The target was a transporter from Rhodothermus, possibly a single domain of it.

Target sequence: MPYLRLRAYGLITALLCLAGSVQAQTPPLTADRPGIGIGTGVVLPETFQIEGGFAYDRAPRFNGYSFGQVLLRYGLNPLVELRVGLQSYRIEDYPRNVELKGVQDPTVGFKVALHDRSGLYVPSAAALFEVRLPVGDRVFRAASVQPTATLALDWPLLPGFSISANGTFTSYWVDSRRFDEGLMTATLNVTLSEALPSGAYFGYAQLFVPGRNQHYLEGGLTLLLTPDLQFDVNGGVGLHERETYFIGAGLVRRFRF

Starting minibinder: MSKKRKKLIDELADNVNWYIEEQQLFSPPFRENGDISRGIEEIIDMYLEKLDELEESGEDDDD

All structures and binding effects reported here were computed, and none were measured.

In round 1, the binder was changed by E41I+E42I, and predicted binding was greatly impaired. In its second helix, E42 had paired with target R138 and rested against target L100 and V139, while E41 only grazed R138. The variant could not be placed reliably, so lost charge attraction was only a possible cause. The starting design remained the current lead.

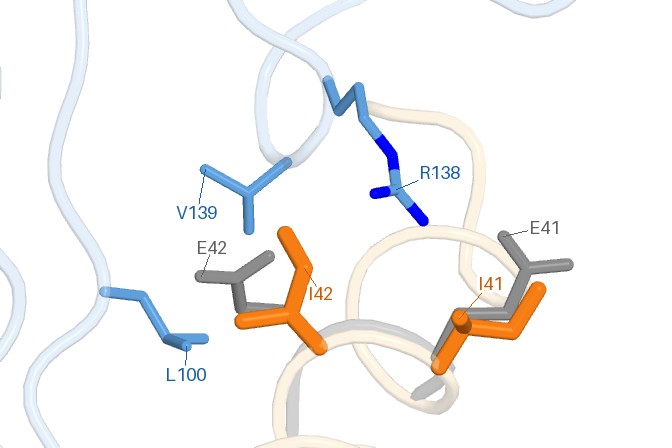
E41I+E42I near target L100, R138 and V139, with old side chains gray, new ones orange and target residues blue. Only one of the repeated predictions is pictured each time, with dashes for its possible hydrogen bonds; the description keeps to bonds found in a majority of the models.

In round 2, D35I+E41Q gave a large decrease in predicted binding and was dropped. D35, in the binder's loop, had made a backbone-to-backbone hydrogen bond with target R141 and touched target A143. The binding position again became uncertain, and neither edit could be singled out.

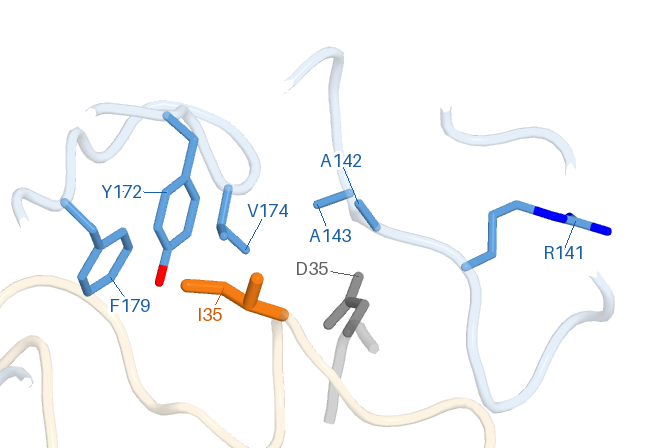
D35I, laid onto the earlier design's pose, near target R141, A142 and A143.

Round 3, L25T+P28I+E42I, was a predicted setback and was discarded. At the end of the first helix, T25 lost leucine's contact with target R212, while loop residue I28 settled against target D57. I42 kept the nonpolar contacts but could not pair with target R138, and binder D45 lost its salt bridge there too, suggesting that this arginine favored acidic partners.

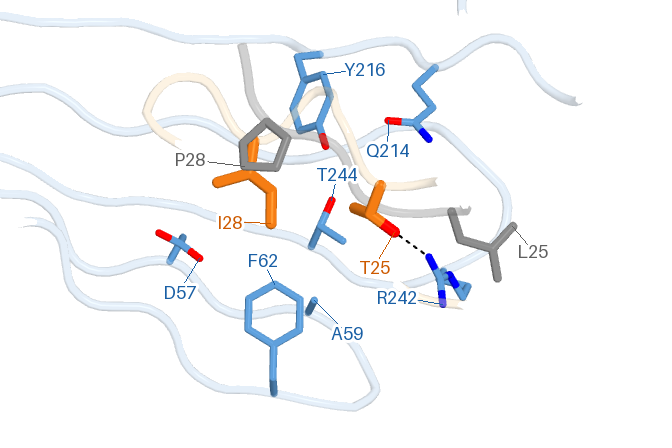
L25T and P28I with target D57, Q214 and Y216.

Round 4 introduced E11M+D14N in the first helix, and a large impairment of predicted binding followed. M11 lay against target R96 as the glutamate had, but neutral N14 gave up aspartate's salt bridge to it. Removing both negative charges beside an arginine plausibly explained the loss. Neither edit was kept.

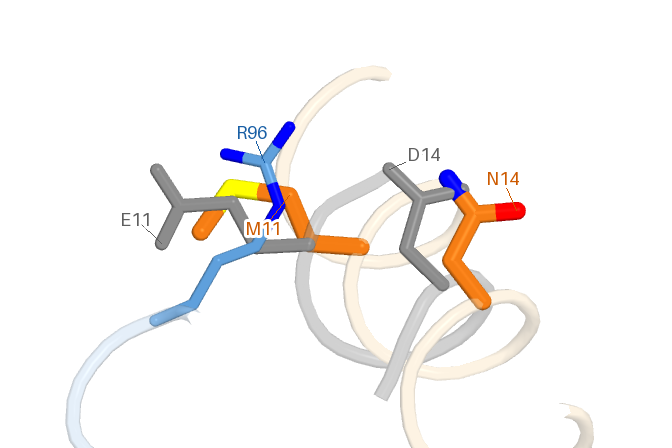
E11M and D14N beside target R96.

For G34I+R38G in round 5, predicted binding increased, and the variant became the current lead. In the loop, I34 supplied a nonpolar side chain against target F140, which glycine had only brushed. G38 removed a second-helix arginine from beside target R138, possibly easing repulsion. Binder N33 also gained contacts with target Q146, Y172 and E181.

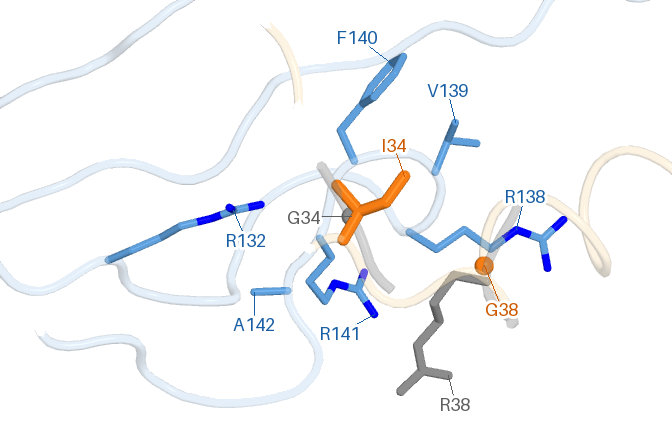
G34I and R38G with target R138, V139 and F140.

Round 6, F26Y+K50R, was a predicted improvement, and both edits entered the current lead. Loop residue Y26 kept an aromatic ring against target A59 and F62, and its hydroxyl allowed a hydrogen bond to target D57. In the second helix, R50 hydrogen-bonded to the backbone of target R96 and N97, where lysine had made only marginal contact. Either gain could have been responsible.

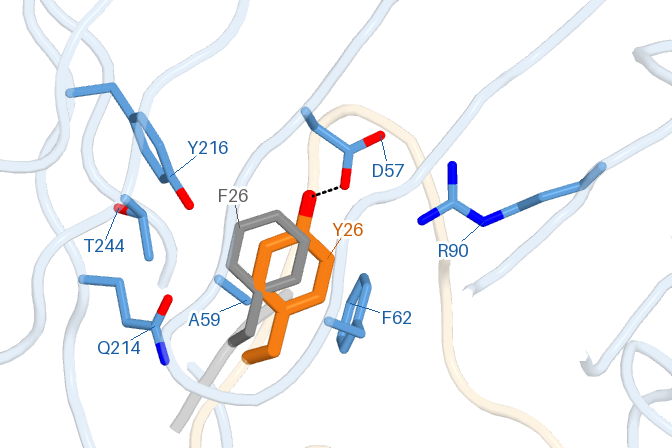
F26Y with target D57, A59, F62 and T244.

In round 7, the binder received Q24L+E32Q+M46I, with no net effect on predicted binding. Loop residue Q32 replaced a salt bridge to target R132 with a hydrogen bond, perhaps an adequate substitute. L24 hardly reached the target, and I46 loosened methionine's contact with target V98 and E99. The current lead stood.

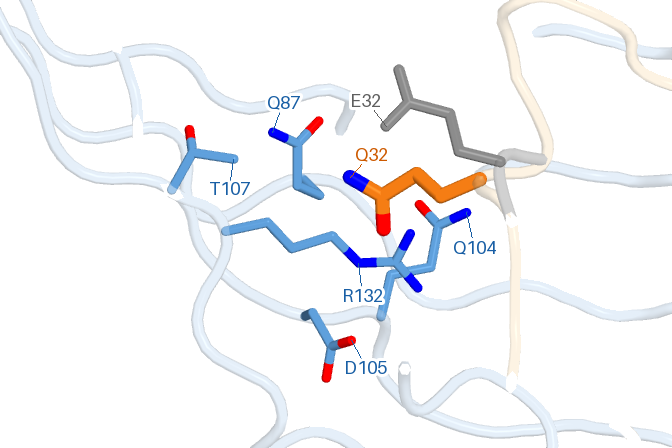
E32Q near target Q104, D105 and R132.

Predicted binding decreased for Q23F+N33L+D35Y in round 8, and the edits were set aside. F23 lost glutamine's hydrogen bond to target Y94. L33 abandoned target R132, Q146, Y172 and E181, a largely polar patch that probably suited leucine poorly. Y35 preserved the backbone bond to target R141 but no longer leaned on target A143.

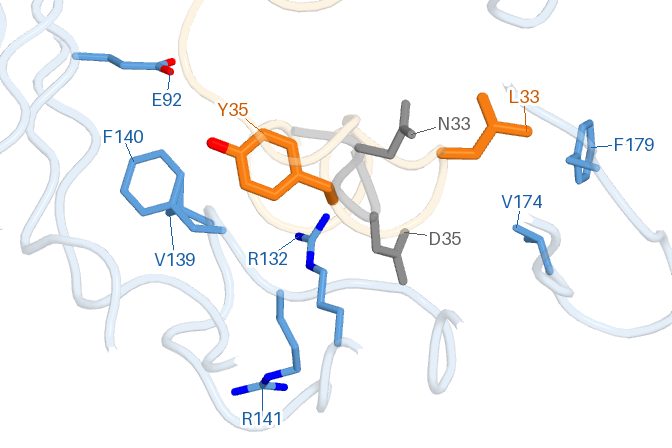
N33L and D35Y, with the old binder laid onto the new pose, near target R132, F140 and R141.

Round 9, E21A+E22D+D35G, was a large predicted setback and was not retained. In the first helix, position 21 was peripheral before and after. The shorter D22 formed a salt bridge with target R61 but no longer reached target Y94 or R242, and G35 lost the backbone bond to target R141. Reduced reach and a more flexible loop may both have contributed.

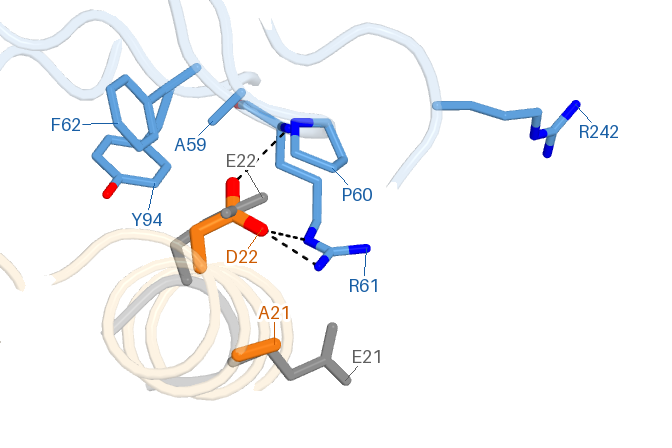
E21A and E22D with target R61, F62, Y94 and R242.

Round 10 applied Y26E+R31Y to the loop, and no net change in predicted binding followed. E26 gave up tyrosine's contacts, making only a backbone hydrogen bond to target Q214. Y31 lost arginine's salt bridge to target E92 but also its proximity to the like-charged target R90. The contacts did not fully explain this tolerance, and the current lead was unchanged.

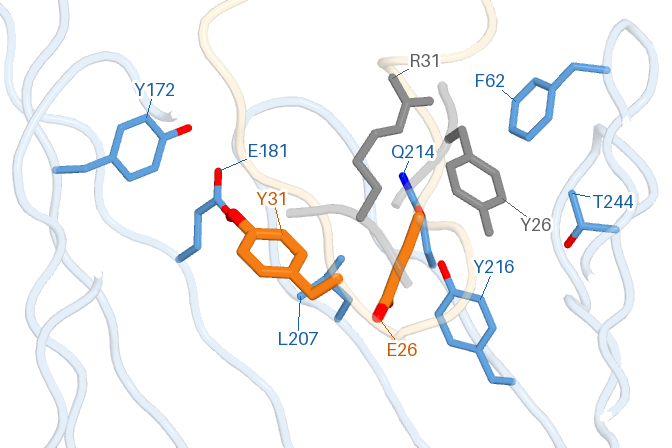
Y26E and R31Y with target F62, Q214, Y216 and T244.

For L25N+E32Q in round 11, the predicted change in binding was negligible, and the current lead stayed. N25 lost leucine's contact with target R242 but kept the backbone hydrogen bond to target Q214. Q32 bonded to target R132 through backbone, again suggesting that this salt bridge was dispensable.

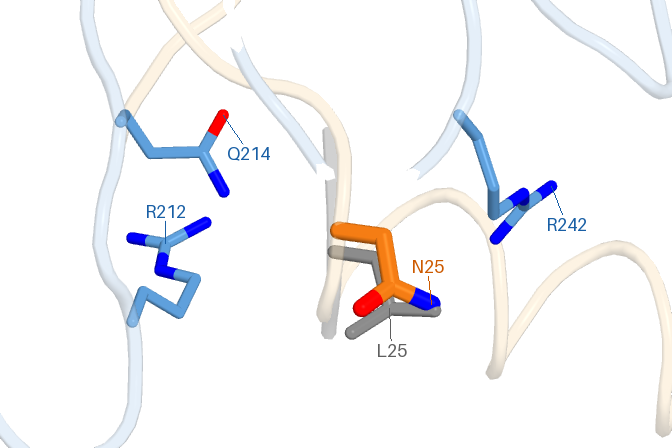
L25N near target R212, Q214 and R242.

Round 12, Y19F+F30M, was predicted to make little difference and was not adopted. In the first helix, F19 still rested against target Y94 and L100 without the hydroxyl. In the loop, M30 reproduced phenylalanine's contacts with target A55, D57 and F246. Hydrophobic bulk appeared sufficient at both positions.

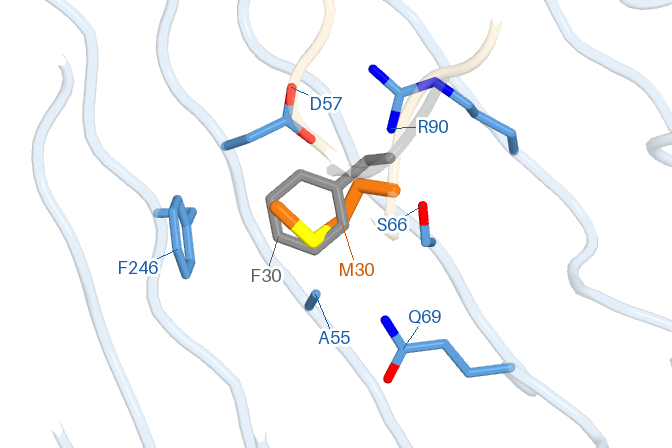
F30M with target A55, D57 and F246.

In round 13, the binder was altered by D14R+N33Q+R50K, which greatly impaired predicted binding. R14 put a positive charge beside target R96 in place of a salt bridge, and a new bridge from binder E11 evidently did not compensate. Q33 kept most of asparagine's contacts but lost target E181, and K50 lost the hydrogen bonds to the target backbone. All were discarded.

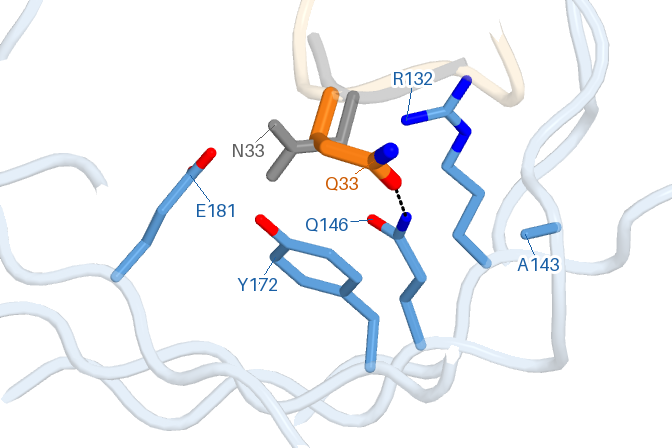
N33Q with target R132, Q146, Y172 and E181.

Round 14, E11D+L25Q, left predicted binding about the same. D11 added a salt bridge to target R96, which binder D14 already engaged, perhaps making it redundant. Q25 kept the backbone bond to target Q214 and lost contact with target R242, as asparagine had. The current lead was retained.

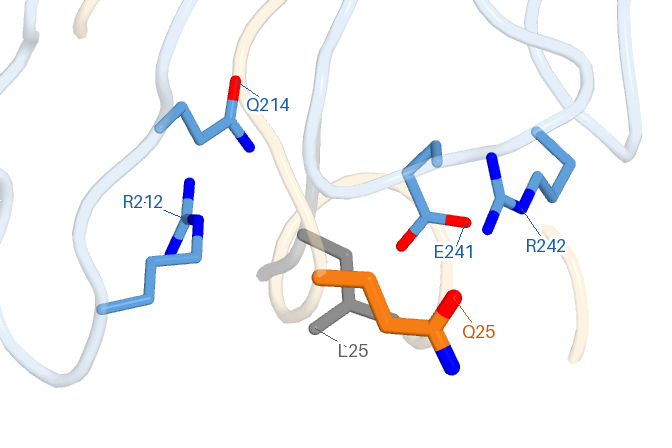
L25Q near target R212, Q214 and R242.

In round 15, E32Q+N33R+I34Y was a predicted improvement and became the current lead. Q32 lay against target Q104 and R132 and hydrogen-bonded to the backbone of target D105. R33 turned the hydrogen bond with target E181 into a salt bridge and reached target V209. Y34 stayed against target F140 while adding a hydrogen bond to target E92. Because E32Q had appeared in neutral variants, pairing R33 and Y34 with target glutamates was the likelier source of the gain, though neither edit was isolated.

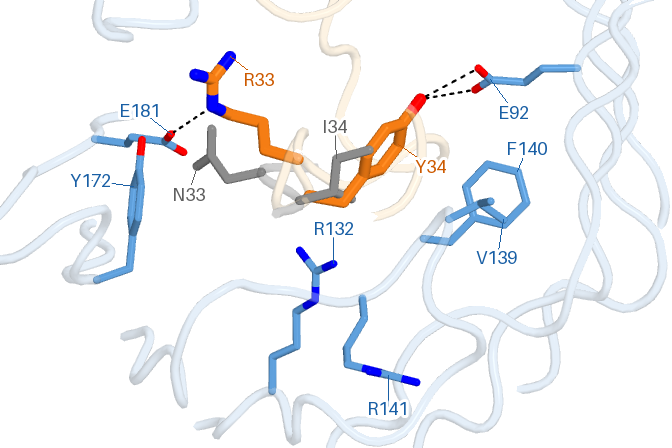
N33R and I34Y with target E92, R132, F140 and E181.

This design was the best overall, with predicted binding far better than at the start and a confidently modelled interface. It carried F26Y+E32Q+N33R+G34Y+R38G+K50R.

Final sequence: MSKKRKKLIDELADNVNWYIEEQQLYSPPFRQRYDISGGIEEIIDMYLERLDELEESGEDDDD

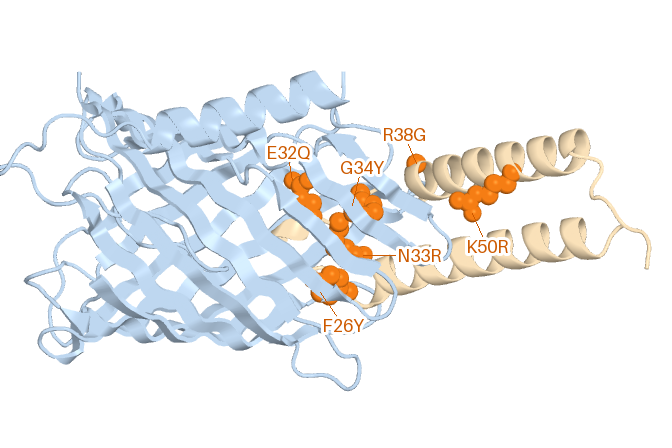
The final complex, with the target pale blue, the binder pale orange and side chains differing from the start as orange spheres.

The predictions favored acidic binder residues facing the target's arginines: D14 at R96, the longer glutamate E22 at R242, and E41, E42 and D45 at R138, with no arginine at binder position 38. In the loop, they favored tyrosines that combined ring contact with a hydrogen bond, Y26 at target F62 and D57 and Y34 at target F140 and E92, although position 26 tolerated glutamate in one combination. They also favored binder R33 opposite target E181, binder R50 at the backbone of target R96 and N97, and hydrophobic bulk at binder positions 19 and 30. Binder positions 25 and 32 accepted neutral polar side chains.

Edits were always combined, so these preferences remained inferences. The predictions argued against removing or reversing the charge at binder position 14, shortening E22, placing leucine at 33, or replacing D35, E41 or E42.